Engineer: The target is a DUF4296 domain-containing protein from Cytophagales, possibly just one domain of it.

Target sequence: MFRNHFQSRWWSLLVSGWLMAACTAPEDERPDKLVPTDQMADILTEVHLAEARVSRMALTSIDSSNIVYKRLENQIIKKYQLDTAVYRKSYIFYSSHPREMETIYQQVTKNLQNIISGKTPKKT

Starting nanobody, numbered sequentially along the chain: QVQLQESGGGLVQAGGSLRLSCVASGRSIAYALMVWFRQAPGKERKFVAAILYTVTKYAESVKGRFTISRDNAKNTVHLQMNSLKPEDTAVYYCHSFQPPGGGHYWGKGTQVTVSS

Backbone model:
């Protein structure tokens, strides 16, 4: 069992070059089209309300509840005139940025609490 | 993709306590809607408790006896069940909702049996 030094060195150079590129691999880069935190909070408020509607419809099948929820989510995204990819990339970005995501969810929970209590939703 | 695994079920006498855990893998659950459901044999699945960010909600039948909590460092949700009654006997399911894309995920469930 012989591994020649030339082939071993060749592999080492390729791995090193690949690892340097991987070490600079993006932690979710800020997208060109980023949904602002205020709008993301409004969208996610509606997303969580849509989940509550699915629950109230008494769906008992995982497949049925996923189908119904996906339709409602798409309607919400369309209402905000967003590309689905823009929404998804923005969510992924905020998921890796805890301070901004915390701001978003503080507003989401405030919005949901106001709706549940019958108070006028706070506009920003 | 999220995978949920429940643990901590078992046989306990009435008045006893159990602590259920639901370990999530694949994604952080810090901003997920995490829900415990239970299902007795031959009956529909019933809501028990939920947590979203800092907000918790409980079914009336368990208020004051059960507590839901989340440990973000361990990516785990707990259900502390005190003052257990025979009517609490069920399979307990952990459920996660995670946007985007309608991410509803279920664990396999853990059996809780409360003997009289």
């Amino acid at each position: 069992m012989f591994r020649n030094h030339f082939q071993s060195r060749w592999w080492s150079l390729l791995v090193s070059g690949w690892l340097m590129a991987a070490c600079t691999a993006p932690e979710d880069e800020r997208p060109d089209k980023l949904v602002p935190t205020d709008q993301m909070a409004d969208i996610l408020t509606e997303v969580h309300l849509a989940e509550a509607r699915v629950s109230r419809m008494a769906l008992t099948s995982i497949d049925s509840s996923n189908i119904v929820y996906k339709r409602l989510e798409n309607q919400i995204i369309k209402k905000y005139q967003l590309d689905t990819a823009v929404y998804r990339k923005s969510y992924i970005f905020y998921s890796s940025h805890p301070r901004e995501m915390e701001t978003i969810y503080q507003q989401v929970t405030k919005n949901l609490q106001n709706i549940i209590s019958g108070k006028t939703p706070k506009k920003t | 993709q999220v995978q949920l695994q429940e643990s901590g079920g078992g046989l306990v006498q009435a008045g006893g306590s159990l602590r259920l855990s639901c370990v999530a893998s694949g994604r952080s659950i810090a901003y997920a809607l995490m829900v415990w459901f239970r299902q007795a044999p031959g009956k529909e699945r019933k809501f028990v408790a939920a947590i979203l960010y800092t907000v918790t909600k409980y079914a009336e039948s368990v208020k004051g006896r059960f507590t839901i909590s989340r440990d973000n460092a361990k990516n785990t949700v707990h259900l502390q069940m005190n003052s257990l009654k025979p009517e609490d006997t069920a399979v307990y399911y952990c459920h996660s909702f995670q946007p985007p894309g309608g991410g509803h995920y279920w664990g396999k469930g853990t059996q809780v049996t409360v003997s009289s």

Analyst: All structures and effects here are computed, by comparing predicted interfaces, rather than measured.

Engineer: The first round is R27->F/L52->N. Binder R27 in CDR1 grazes target Y91, and L52 in CDR2 rests against target H48 and Y105. Would this be a step backward?

Analyst: Yes, predicted binding worsens sharply, and no reliable pose emerges. A polar asparagine may suit those rings poorly, but either mutation could be responsible.

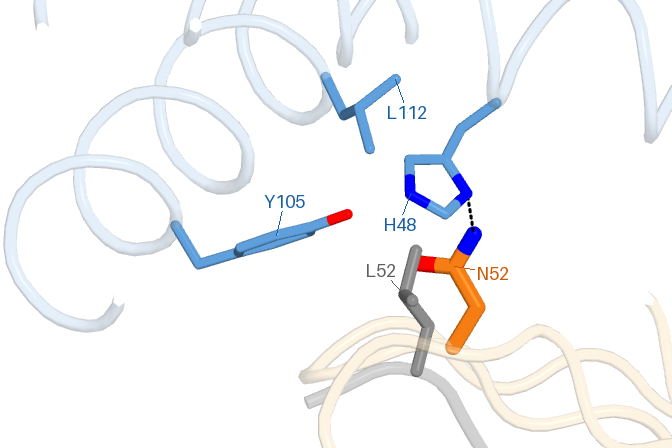
L52->N beside target H48, Y105 and L112, with the old side chain gray, the new one orange and target residues blue. Here and below, any dashes link polar atoms that lie close in one sampled model; the discussion ignores those that don't recur across predictions.

Engineer: Is L33->F/G102->L favourable? L33 in CDR1 only brushes target E51, and G102 in CDR3 skims target N66, Y69, K70 and E73.

Analyst: It is predicted to be neutral, so the parent sequence stays. F33 leans on target E51, but L102 makes little contact, and binder F97 loses target V47 and H48. Gains and losses may cancel.

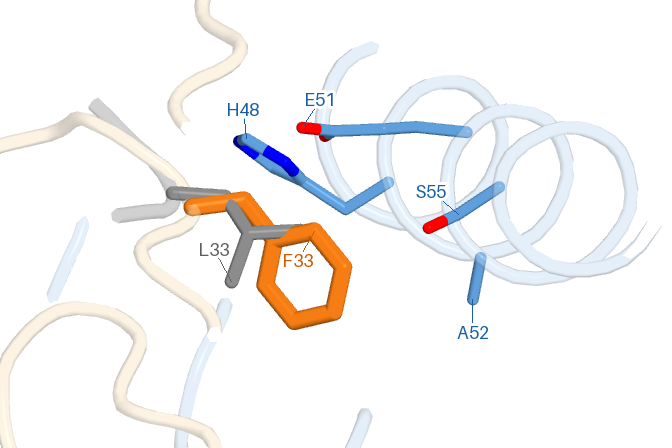
L33->F with target H48, E51, A52 and S55.

Engineer: Does binding get worse or better with L33->H/K57->D? L33 is again near target E51, while K57 in CDR2 has no lasting contact.

Analyst: Better, by prediction, and this becomes the parent sequence. The pose shifts and H33 hydrogen-bonds to target E51, which leucine's side chain cannot do, though binder Y53 loses its bond to target E102. D57 has no steady partner either, but the credit can't be divided.

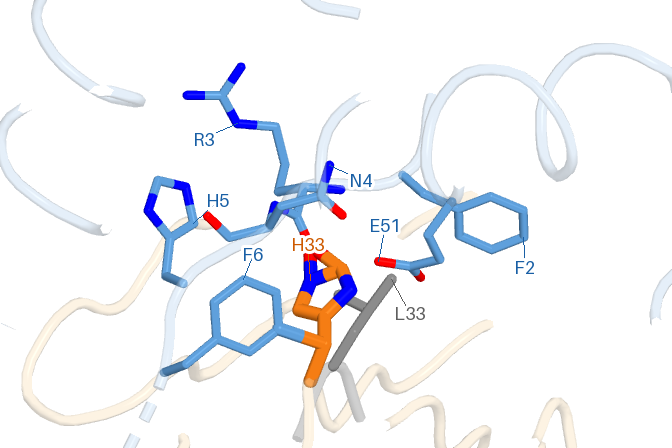
L33->H with target E51 and the stretch from F2 to F6.

Engineer: What would you anticipate from Y31->F/Y53->R? Y31 in CDR1 lies against target M101 and Y105, and Y53 in CDR2 against target E102, Y105, Q106 and T109.

Analyst: A predicted improvement, so both are carried forward. F31 adds contact with target E102, while R53 forms a salt bridge to it, stays against Y105 and hydrogen-bonds to T109. The pose shifts, moving binder H33's bond from target E51 to H48. The charge pairing plausibly helps, though neither mutation is isolated.

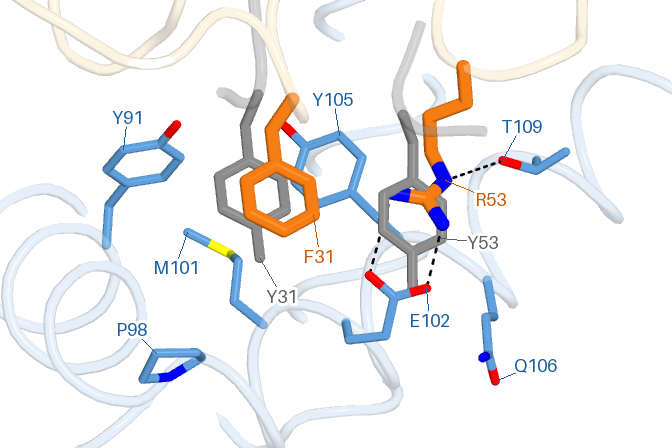
Y31->F/Y53->R with target M101, E102, Y105, Q106 and T109.

Engineer: F97 in CDR3 nestles among target V47, H48, E51 and Y69. Does the F97->K variant hold on as well?

Analyst: No, it is predicted to hold less well. Lysine retains target E51 and Y69 but loses V47 and H48. Despite the nearby acid, this site seems to prefer a broad ring.

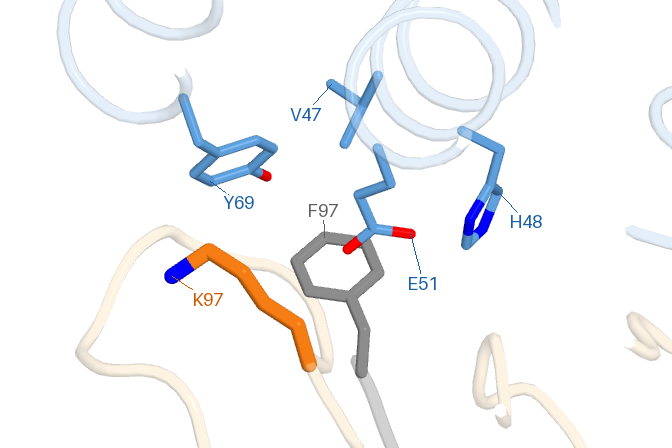
F97->K with target V47, H48, E51 and Y69.

Engineer: Assume V55->Y/D57->Y. In the parent sequence's CDR2, V55 sits against target T109, L112 and Q113, and D57 now has a salt bridge to target R56. Is binding predicted to drop?

Analyst: Yes, predicted to drop steeply. The nanobody adopts another pose, with Y55 by target V47, Y69 and E73, and Y57 by target R88, Y91 and I92. Added bulk, the lost bridge or both may undo the original fit.

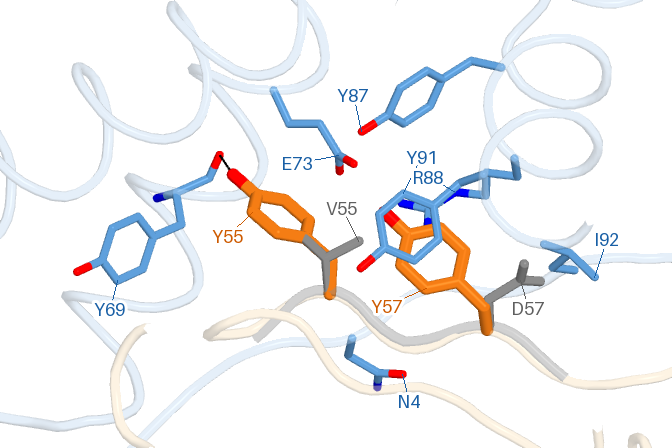
V55->Y/D57->Y with target Y69, E73, R88, Y91 and I92, the old binder overlaid on the new pose.

Engineer: Would F97->Y/G101->Y be a setback? F97 has the same neighbours as before, and the backbone of G101 in CDR3 hydrogen-bonds to target K70 and E73.

Analyst: No, the prediction is more like standing still, and neither is kept. Y97 retains only target V47 and E51. Y101 keeps the E73 bond and lies against target E73 and R88, perhaps offsetting the losses.

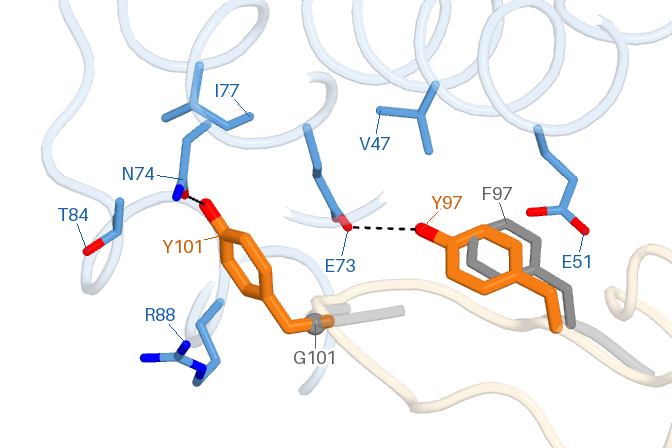
F97->Y/G101->Y with target V47, E51, E73 and R88.

Engineer: Is L52->Y a favourable change, where leucine meets target H48 and Y105?

Analyst: No, it is predicted to be strongly unfavourable, with no dependable pose. The space probably fits a compact hydrophobic side chain and has no room for tyrosine.

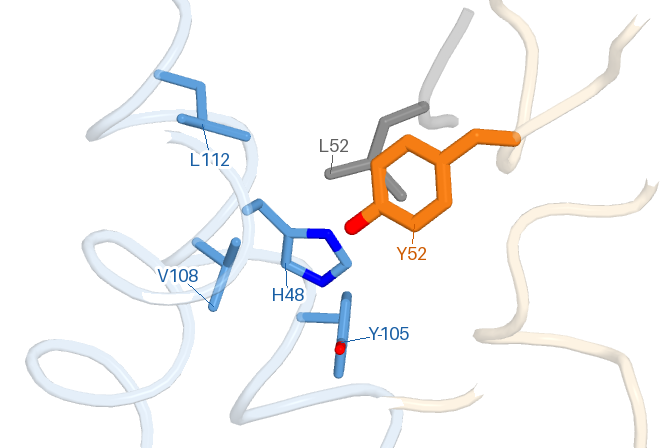
L52->Y with target H48, Y105, V108 and L112.

Engineer: Worse or better with V55->L/P99->L? V55 touches target T109, L112 and Q113. P99 in CDR3 contacts target L44, V47 and Y91, with a backbone hydrogen bond to Y91.

Analyst: Much worse, by prediction. L55 keeps valine's partners, but L99 loses target L44 and the backbone bond, and binder P100 and G101 also lose contacts. Proline's rigidity may shape this loop, although L55 could contribute.

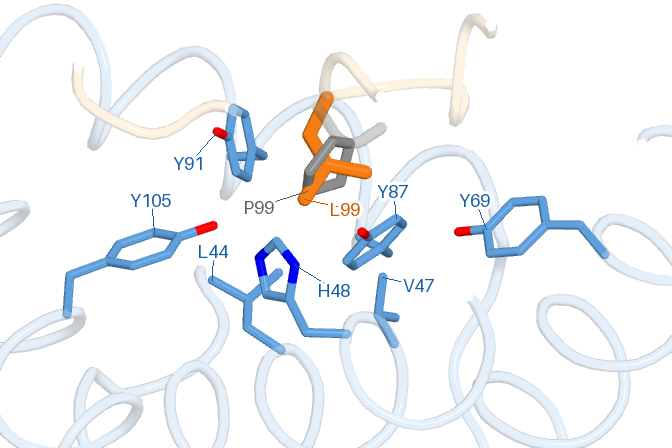
P99->L with target L44, V47, Y87 and Y91.

Engineer: What do you expect from D57->Q/Y58->F? Both CDR2 residues engage target R56, D57 by its salt bridge and Y58 by a backbone hydrogen bond.

Analyst: A large predicted decline. The pose changes, putting Q57 against target R88 and Y91 and bonding F58's backbone to R88. Phenylalanine could in principle keep the original backbone bond, so the lost charge is the likelier cause.

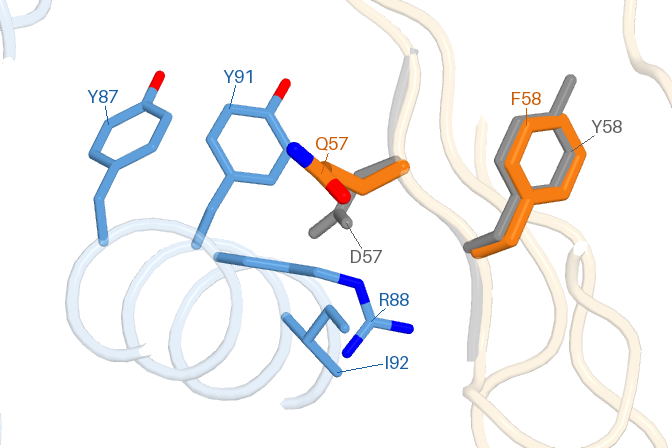
D57->Q/Y58->F with target Y87, R88, Y91 and I92, the old binder overlaid on the new pose.

Engineer: Does V55->F alone hold on as well as valine does at target T109, L112 and Q113?

Analyst: No, its predicted hold is far weaker, and it finds no convincing pose. Every larger residue tried here accompanies a steep decline, suggesting little room against that helix.

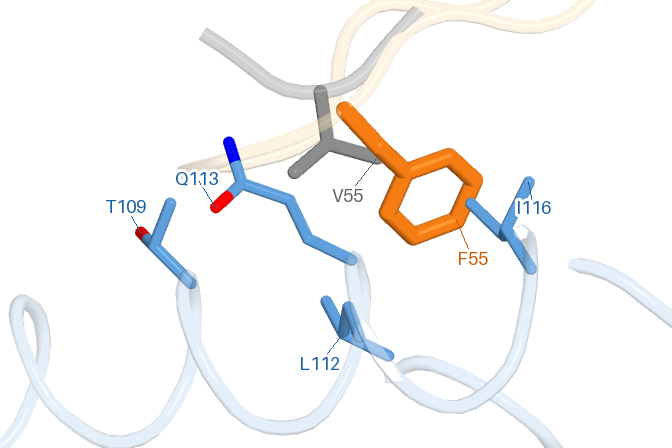
V55->F with target T109, L112, Q113 and I116, the variant overlaid on the earlier pose.

Engineer: Suppose L52->E/P100->Q. L52 adjoins target H48 and Y105, and P100 in CDR3 lies against target Y87, R88 and Y91. Does predicted binding fall?

Analyst: Yes, it is predicted to fall heavily, leaving no trustworthy pose. Both mutations put polar groups where nonpolar side chains meet aromatic rings, and either might be enough.

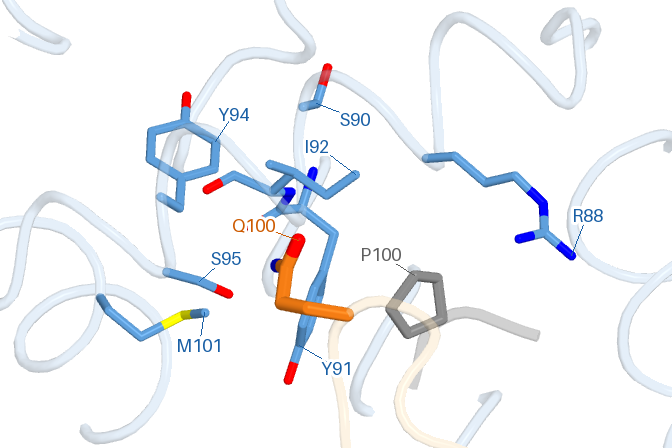
P100->Q with target R88, Y91, I92 and S95, the variant overlaid on the earlier pose.

Engineer: F31 covers target M101, E102 and Y105. Would F31->R be a step backward?

Analyst: Yes, predicted binding worsens greatly, and the placement becomes uncertain. Target E102 already pairs with binder R53, and M101 and Y105 probably favor an aromatic neighbour over another charge.

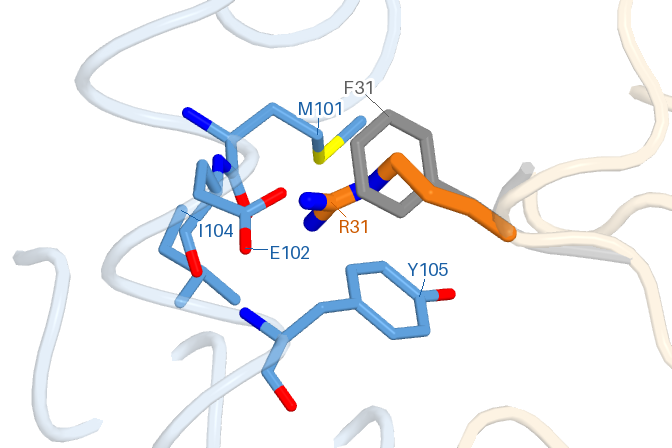
F31->R with target M101, E102, I104 and Y105, the variant overlaid on the earlier pose.

Engineer: Is H33->R favourable? The histidine hydrogen-bonds to target H48 and also touches E51 and A52.

Analyst: Yes, it is predicted to be favourable, and becomes the parent sequence. R33 keeps target A52 and hydrogen-bonds to S55, while binder R53 loses its bond to target T109. Arginine's reach may help, but the contacts don't fully explain the gain.

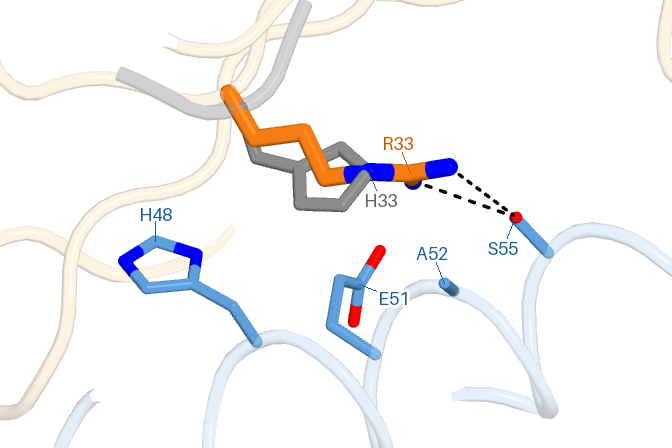
H33->R with target H48, E51, A52 and S55.

Engineer: Does R33->K/H95->Y make things worse or better? R33 meets target A52 and S55, and H95 in CDR3 just grazes target E51.

Analyst: Worse, according to the prediction. K33 makes a salt bridge with target E51, and Y95 hydrogen-bonds to it. However, binder H104 loses its E51 bond, position 33 its S55 bond and Y58 its R56 bond. The new links seem to displace useful ones.

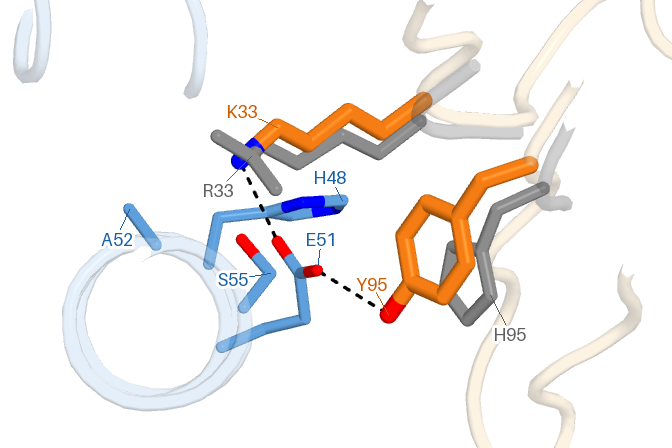
R33->K/H95->Y with target H48, E51, A52 and S55.

Engineer: What would you anticipate for R53->S/F97->L? R53 pairs with target E102 and rests on Y105, while F97 spans target V47, H48, E51 and Y69.

Analyst: A predicted decline. S53 hydrogen-bonds to target T109 but gives up the salt bridge and Y105. L97, like lysine earlier, loses target V47 and H48. Either loss could account for it.

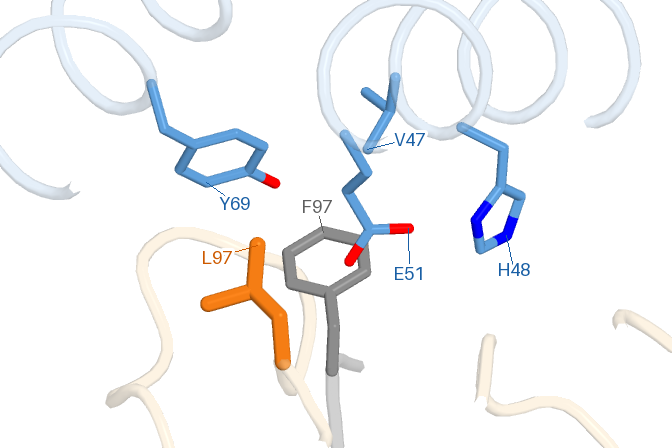
F97->L with target V47, H48, E51 and Y69.

Engineer: Does D57->K/H104->R hold on as well? D57 pairs with target R56, and H104 in CDR3 hydrogen-bonds to target E51 and touches Y69.

Analyst: No, it is predicted to hold less well. R104 gains a salt bridge to target E51 and hydrogen bonds to S65 and N66. But K57 puts a positive charge near target R56, and binder Y58 loses its bond there. Repulsion may outweigh the gains.

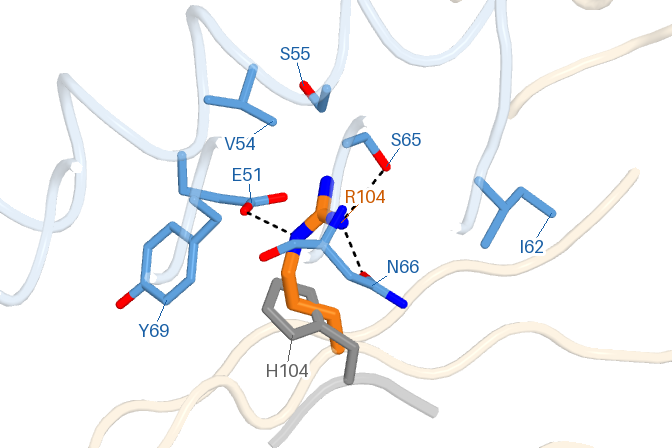
H104->R with target E51, S65, N66 and Y69.

Engineer: Assume R33->H/D57->Q, replacing the residues that engage target A52, S55 and R56. Is binding predicted to drop?

Analyst: Yes, predicted to drop a long way. In a different pose, H33 hydrogen-bonds to target S95 and Q57 again lies against target R88 and Y91. Earlier parent sequences tolerate H33, so losing D57 is the stronger suspect.

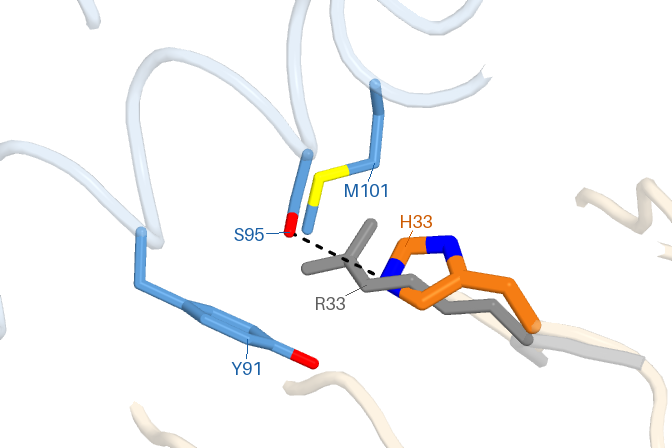
R33->H with target Y91, S95 and M101, the old binder overlaid on the new pose.

Engineer: Which design comes out best, and what does this target want?

Analyst: The best carries Y31->F/L33->R/Y53->R/K57->D. It is predicted to bind far better than the start, with a confidently modelled interface.

Final sequence: QVQLQESGGGLVQAGGSLRLSCVASGRSIAFARMVWFRQAPGKERKFVAAILRTVTDYAESVKGRFTISRDNAKNTVHLQMNSLKPEDTAVYYCHSFQPPGGGHYWGKGTQVTVSS

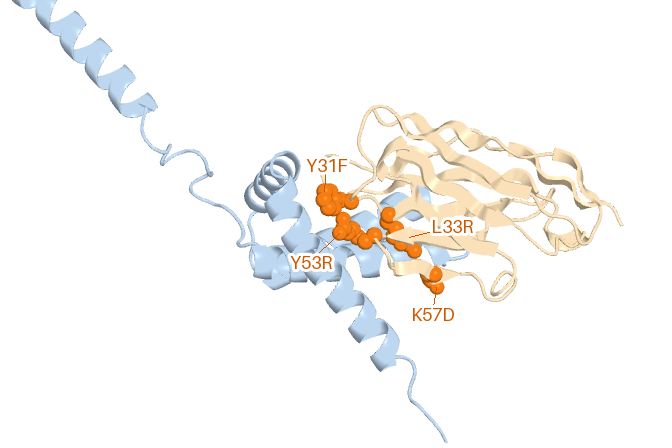
The final complex, target pale blue and binder pale orange, with side chains that differ from the start as orange spheres.

The predictions favor close nonpolar fits against the target's helices. That means an aromatic residue at binder position 31 for target M101 and Y105, compact L52 for target H48 and Y105, and small V55 for target T109 and L112. In CDR3, they favor a ring at 97 for target V47 and Y69, and prolines at 99 and 100 along the target surface from L44 to Y87 and Y91.

Around these, they favor matched polar partners: binder R53 with target E102, D57 with target R56, R33 with target S55, and H104 with target E51. Several of these preferences rest on paired mutations and are less certain.

They disfavor extra bulk at binder 52 or 55, positive charge at 31 or 97, and losing the acid at 57. New salt bridges to target E51 bring no predicted gain in variants that also sacrifice contacts at target S55 and R56.